Minibinder variants against acetolactate synthase

The target is acetolactate synthase from Roseobacteraceae.

Target sequence: MSVAVIMPDAGGAFHQNASVQDVPSGQVIELFEVLIDQVGEEVWLRFRFLALGIGRDAFDLSFAQVESDFEHLCNTVALPYMRQYSLETDVISIAMLDRPLEFGASDSEATQYVEAFRVVDGACAWKDLW

Starting binder: DELRELLRRAVEEMHRRGINSNPEAVELLVAILREAGWEVDPDRVMPYRARGGFFYFDFRARRR

The two are predicted to dock like this:
Amino acid sequence: MSVAVIMPDAGGAFHQNASVQDVPSGQVIELFEVLIDQVGEEVWLRFRFLALGIGRDAFDLSFAQVESDFEHLCNTVALPYMRQYSLETDVISIAMLDRPLEFGASDSEATQYVEAFRVVDGACAWKDLW
Amino acid sequence: DELRELLRRAVEEMHRRGINSNPEAVELLVAILREAGWEVDPDRVMPYRARGGFFYFDFRARRR
Repeated sequence: MSVAVIMPDAGGAFHQNASVQDVPSGQVIELFEVLIDQVGEEVWLRFRFLALGIGRDAFDLSFAQVESDFEHLCNTVALPYMRQYSLETDVISIAMLDRPLEFGASDSEATQYVEAFRVVDGACAWKDLW
Repeated sequence: DELRELLRRAVEEMHRRGINSNPEAVELLVAILREAGWEVDPDRVMPYRARGGFFYFDFRARRR
């Protein structure tokens, strides 16, 4: 089953230009795309962030170094975004990319990190990806 | 669901083999899916790294 995909655009209020976020790791990170996707029987709301510092030719920040940022972004960016646009979902996905890739595109040189959450009692709770 | 289980098995095997590059990980996932009767476009497989040093993937597959 397909759900409507909300794609980034340069002028849309729903998808604003990238906004720098204050995160525990201190990395420079910006939201650049929000998508609704169907994953099996679940509706996923995907928040895709540009995190140039995780790139191997930038600062090569490891997953462990930025791990705390996922839950922070889920609680401080994803949840408010959902409230602002009255969105509901089964899963919130937080992805970090070292370059702006189109969703669905493969690039073997890209560094990408991902984690998923469910909303429990008004807060993001980690979800196993598998 | 079969695809989720195949994905889990693939990721565990990648970890067991010490696979740490995107091209190798995608190749193994595609091989496992095809062996189980699923078709997937390797150029549309998105590899990620996740907690614990495991791979994760977004992809679409069709039954052969």

All structures and binding effects here are computed rather than measured, and may be mistaken.

Trial 1. Carrying p.Asp43Gln, the binder is predicted to interact far more weakly than the starting design, our initial reference. Its loop residue Asp43 makes a backbone-to-backbone hydrogen bond with target Ser106, whereas the variant has no reliable placement. Glutamine has the same backbone atoms, so aspartate may matter for shaping the loop.

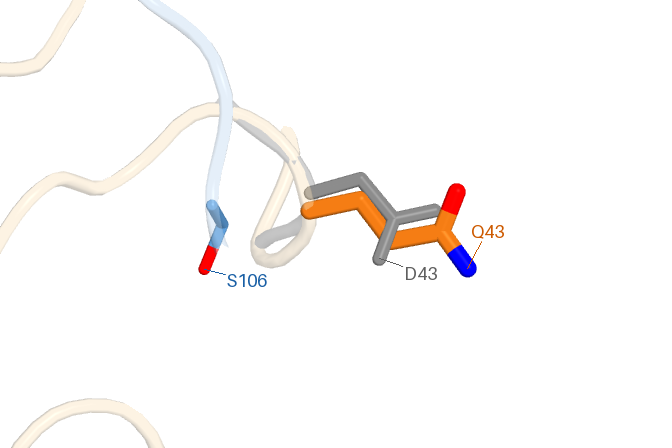
The p.Asp43Gln variant laid onto the reference pose, with the old side chain gray, the new one orange and target Ser106 blue. In every panel, a dashed line is a polar contact in that particular model; the text counts only contacts that most of the models share.

Trial 2. Prediction places p.Tyr48Arg far below the reference. Tyr48, in the binder's first strand, rests against target Gln112 and Val114. With arginine, no convincing complex emerges, perhaps because a flexible, charged side chain is a poor substitute for a flat ring on this partly nonpolar surface.

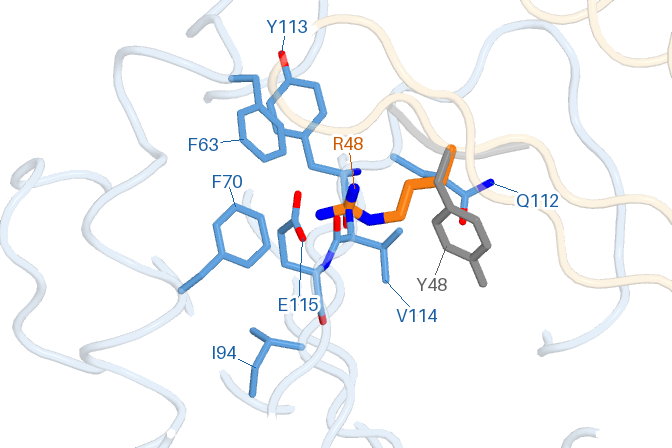
The p.Tyr48Arg variant on the reference pose, near target Gln112, Tyr113 and Val114.

Trial 3. With p.Arg44Ser, modelled binding ends up much worse. Binder loop residue Arg44 lies against target Gly104 and hydrogen-bonds to its backbone. Serine is probably too short to do both, although the variant's position is too uncertain to check.

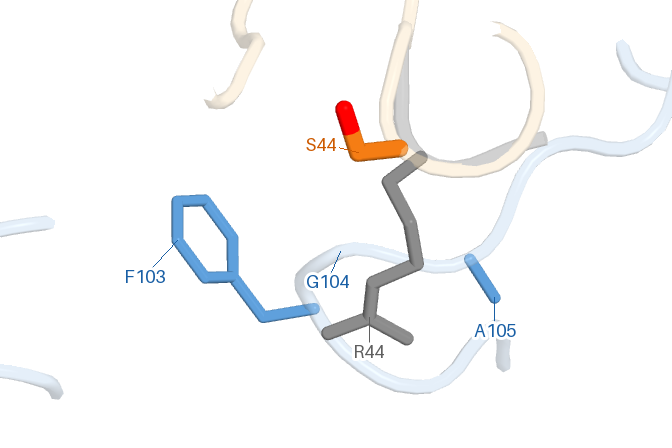
The p.Arg44Ser variant on the reference pose, beside target Phe103, Gly104 and Ala105.

Trial 4. The binder is changed by p.Arg49Pro, and a large predicted impairment follows. In its first strand, Arg49 pairs backbone to backbone with target Gln112 and Val114 and leans on target Tyr113. The variant cannot be placed reliably. Proline lacks an amide hydrogen and restricts the backbone, which likely disrupts that pairing.

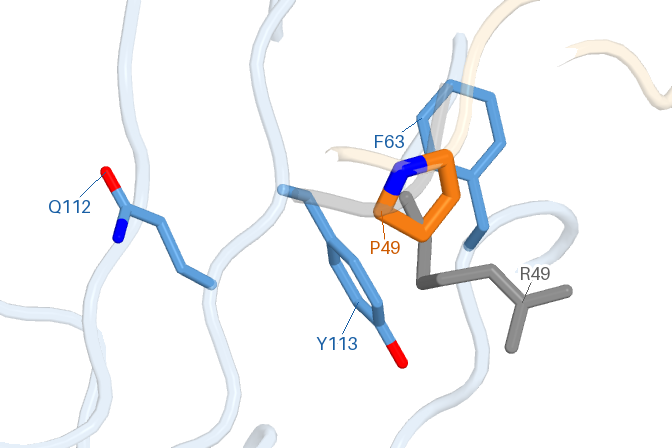
The p.Arg49Pro site with target Phe63, Gln112 and Tyr113.

Trial 5. Carrying p.Arg4Gln/p.Arg8Leu/p.Tyr56Phe/p.Asp58Pro, the binder has a far weaker computed interaction than the reference. Beforehand, its first-helix Arg4 and Arg8 touch target Trp130, while its second-strand Tyr56 covers target Val114, Leu129 and Trp130. Binder Asp58 forms a salt bridge with target Arg46 and meets target Phe103. No dependable arrangement remains. Trading that bridge for a proline within a strand is a plausible cause, but no mutation is tested alone.

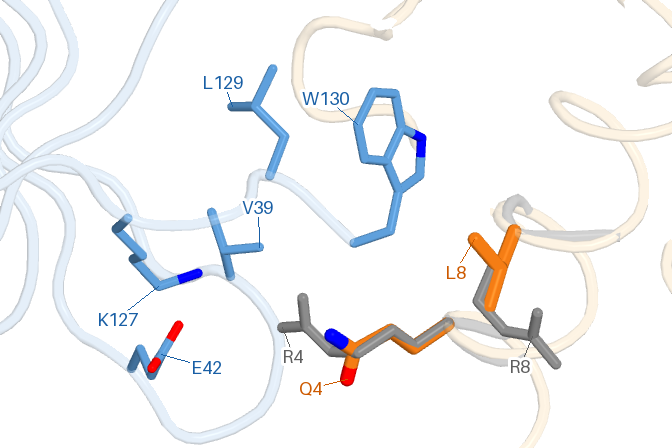
The p.Arg4Gln/p.Arg8Leu sites on the reference pose, near target Glu42, Lys127 and Trp130.

Trial 6. Modelling puts p.Asp1Gly/p.Arg4Pro/p.Leu7Arg/p.Arg49Lys below the reference. Binder Lys49 preserves the strand pairing, but first-helix positions 4 and 7 both leave target Trp130, and position 1 loses a faint contact with target Gly40. Binder Tyr56 and Asp58 also release target Val114 and Phe103, respectively. New polar contacts from binder Asn22 and Arg44 apparently do not make up for the lost packing, though the mutations' effects cannot be separated.

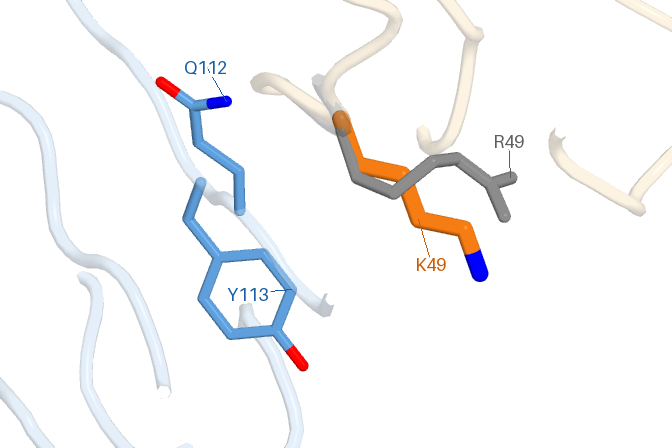
The p.Arg49Lys site with target Gln112 and Tyr113.

Trial 7. As for p.Tyr48Met, the binder is expected to bind much worse. It has no credible placement once the ring against target Gln112 and Val114 is gone. Since both methionine and arginine fare badly, this site seems to need tyrosine's shape or hydroxyl, beyond mere length or hydrophobicity.

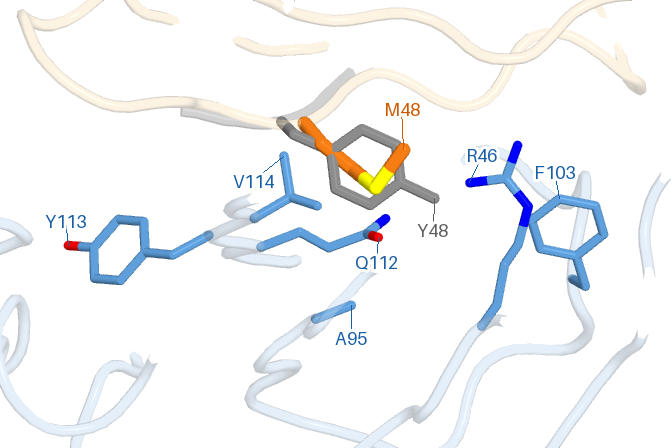
The p.Tyr48Met site among target Arg46, Phe103, Gln112 and Val114.

Trial 8. The binder receives p.Pro23Glu, and predicted binding is enhanced. Pro23, in its second helix, sits against target Ser108, which glutamate only grazes. Binder Arg4 also loses its packing with target Trp130, so the contacts do not explain the gain. This variant becomes the reference.

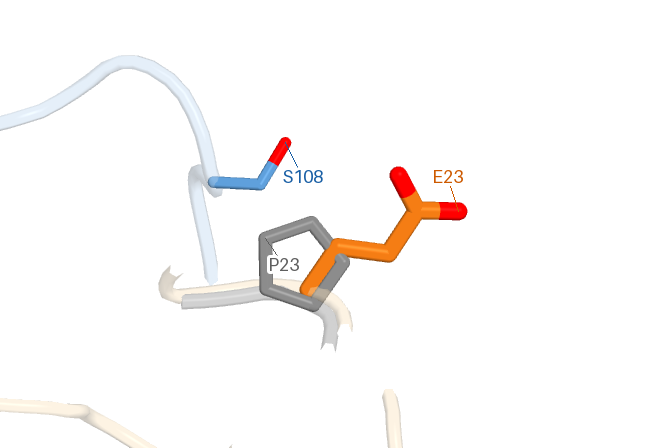
The p.Pro23Glu site beside target Ser108.

Trial 9. With p.Asn22His, the modelled interaction is far weaker than that of the new reference. Asn22, in the binder's second helix, nestles against target Ser108 and hydrogen-bonds to the backbone there and at target Ala110. The variant finds no trustworthy fit, possibly because the bulkier ring cannot reproduce the small amide's bonding geometry.

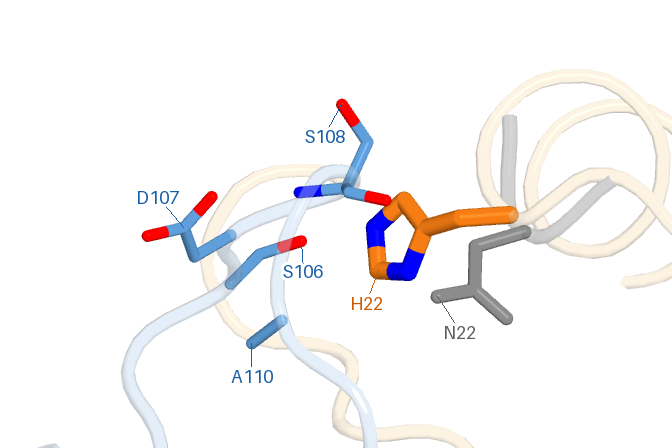
The p.Asn22His variant on the reference pose, near target Ser108 and Ala110.

Trial 10. Computation ranks p.Phe54Val/p.Tyr56Ile/p.Phe57Ala/p.Arg60Glu far below the reference. Of these binder residues, only Tyr56 has substantial target contacts in the reference, with Val114 and Leu129. Phe54 and Phe57 have no persistent ones, and loop residue Arg60 skims the target's N-terminus. The variant's placement is unresolved. Removing three aromatics from the second strand could damage both interface and fold, and no single mutation can be blamed.

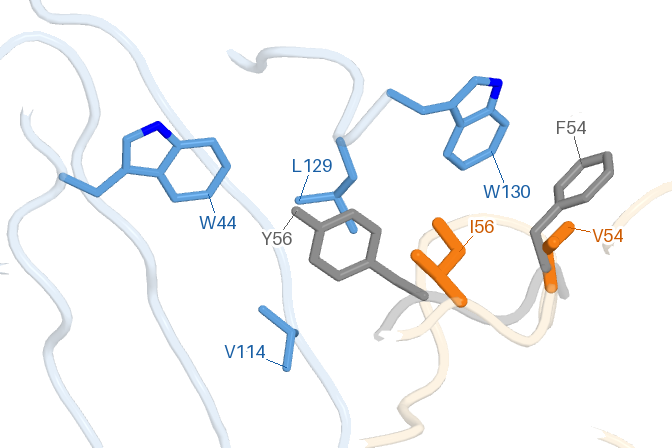
The p.Phe54Val/p.Tyr56Ile sites with target Trp44, Val114, Leu129 and Trp130.

Trial 11. With p.Arg51Pro, the binder ends up binding much worse in the prediction. Its first-strand Arg51 lies against target Phe63, Glu115 and Trp126, forms salt bridges with target Glu67 and Glu115, and hydrogen-bonds to the latter through its backbone. Arginine's long chain and positive tip suit this aromatic, acidic patch. Proline offers neither, which may be why no clear bound arrangement appears.

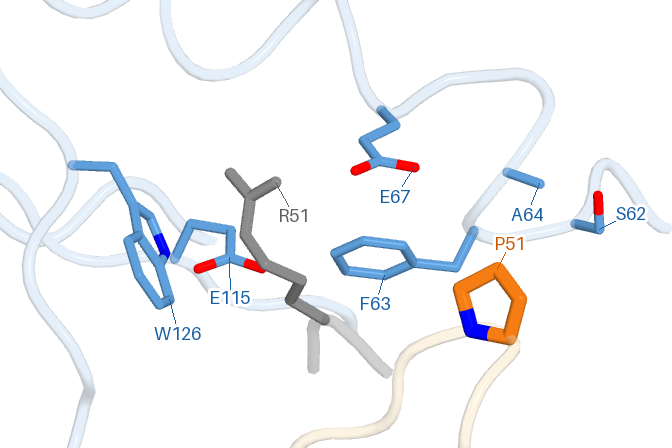
The p.Arg51Pro variant on the reference pose, among target Phe63, Glu67, Glu115 and Trp126.

Trial 12. The binder is altered by p.Pro47Arg, and computed binding is severely impaired. Pro47, in its first strand, only brushes target Gln112, yet the variant cannot be positioned with confidence. Such a light contact does not account for so large a drop.

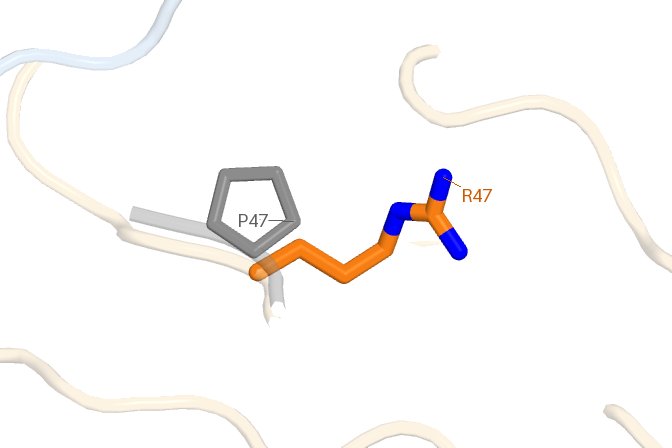
A close-up of p.Pro47Arg, with no target residue near enough to be drawn.

Trial 13. Carrying p.Met46Leu, the binder forms a much weaker predicted interaction than the reference. Its first-strand Met46 contacts target Phe103 and Gly104. Leucine keeps only Gly104, and binder Asp58 loses Phe103 too. The longer, unbranched methionine probably reaches that ring in a way leucine cannot, despite their similar hydrophobicity.

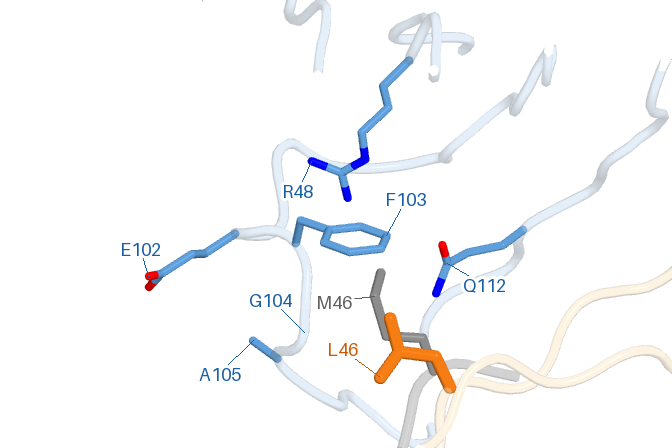
The p.Met46Leu site near target Phe103, Gly104 and Gln112.

Trial 14. Prediction places p.Arg60Pro about level with the reference. The binder's loop gives up its glancing contact with target Met1 through Ala4, and binder Arg44 stops packing against target Gly104. These losses seem to cost little here, and the reference is kept.

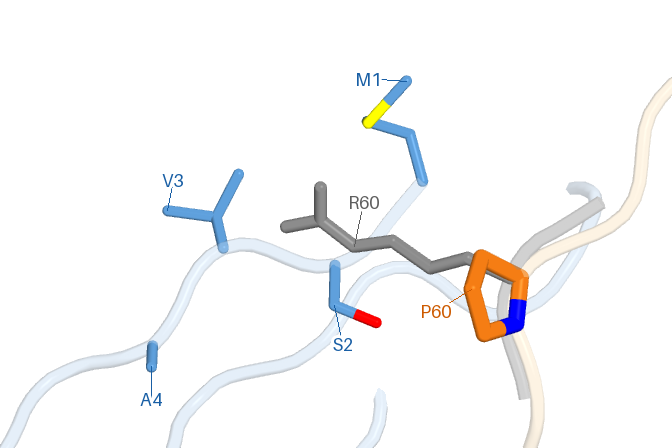
The p.Arg60Pro site with target Met1, Ser2, Val3 and Ala4.

Trial 15. As for p.Val11Ala, the binder is predicted to bind better. Alanine in its first helix still touches target Trp130, as valine does, and binder Arg4 regains contact with that ring. The smaller side chain may let the helix settle more comfortably against the tryptophan. The reference now carries p.Val11Ala/p.Pro23Glu.

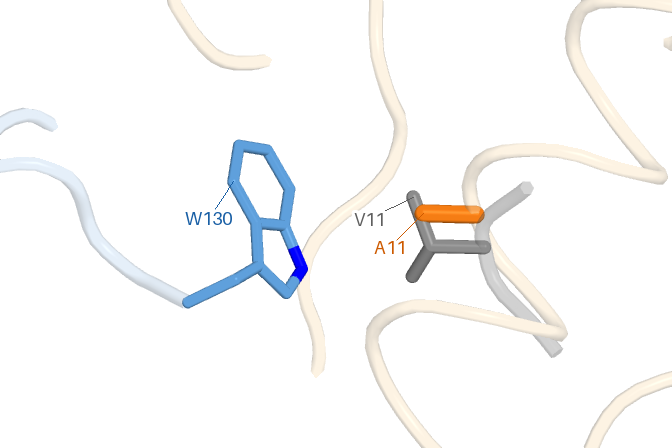
The p.Val11Ala site beside target Trp130.

Trial 16. The binder takes on p.Asp1Ser, with essentially no net effect on modelled binding. Neither residue at the binder's N-terminus holds a lasting target contact, which fits the neutral result. The mutation is not carried forward.

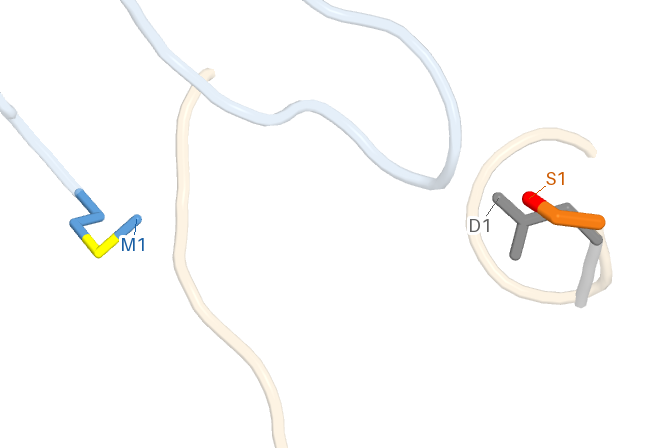
The p.Asp1Ser site with target Met1.

Trial 17. Carrying p.Leu7Ser/p.Asn20Asp/p.Ile32Arg/p.Pro47Ile, the binder has a stronger predicted interaction than the reference. Its first-strand Ile47 makes a backbone hydrogen bond to target Gln112, which proline only brushes. Further hydrogen bonds join the backbone of binder Pro42 to target Ser106, and binder Arg44 to the backbone of target Phe103. Binder loop residue Asp20 gains a faint contact with target Arg56, while position 32 in the second helix stays off the interface. Meanwhile, binder Ser7 keeps little of leucine's contact with target Trp130, binder Arg4 loses a salt bridge to target Glu42, and binder Asp58 leaves target Phe103 and sits near the like-charged target Asp37. The added hydrogen bonds may outweigh these costs, but no mutation can be credited alone. All four are kept.

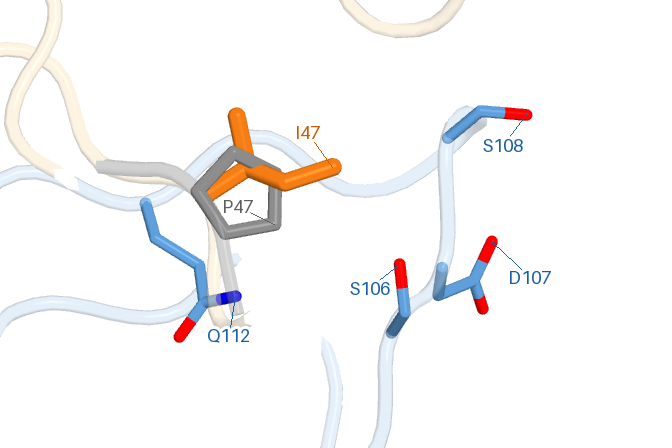
The p.Pro47Ile site with target Ser106, Asp107, Ser108 and Gln112.

The best design overall carries p.Leu7Ser/p.Val11Ala/p.Asn20Asp/p.Pro23Glu/p.Ile32Arg/p.Pro47Ile. It is predicted to bind far better than the start, and its interface is modelled with confidence.

Final binder: DELRELSRRAAEEMHRRGIDSNEEAVELLVARLREAGWEVDPDRVMIYRARGGFFYFDFRARRR

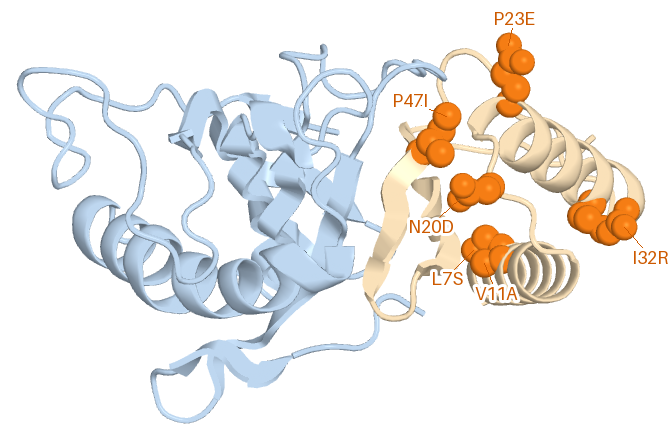
The final complex, with the target pale blue, the binder pale orange and side chains that differ from the start as orange spheres.

The predictions favor a binder strand that pairs with target Gln112 through Val114. Along it, they prefer methionine at 46 for target Phe103, tyrosine at 48 for target Gln112 and Val114, a backbone free to hydrogen-bond at 49, and arginine at 51 for the aromatic, acidic patch around target Phe63 and Glu115. Isoleucine at binder position 47 belongs to the best combination, whereas arginine there fares badly.

The target loop from Phe103 to Ala110 is best served by hydrogen bonds from a small amide at binder position 22, the backbone around binder Asp43, and a long arginine at 44. Binder Arg4, Arg8 and Tyr56 cover target Trp130, while binder Asp58 and Arg60 pair with target Arg46 and Asp37, respectively. Alanine at binder position 11 and glutamate at 23 each improve predicted binding. The predictions argue against proline at binder positions 49 or 51, against stripping the second strand's aromatics together, and against even mild-looking swaps at binder Asn22, Asp43 and Met46.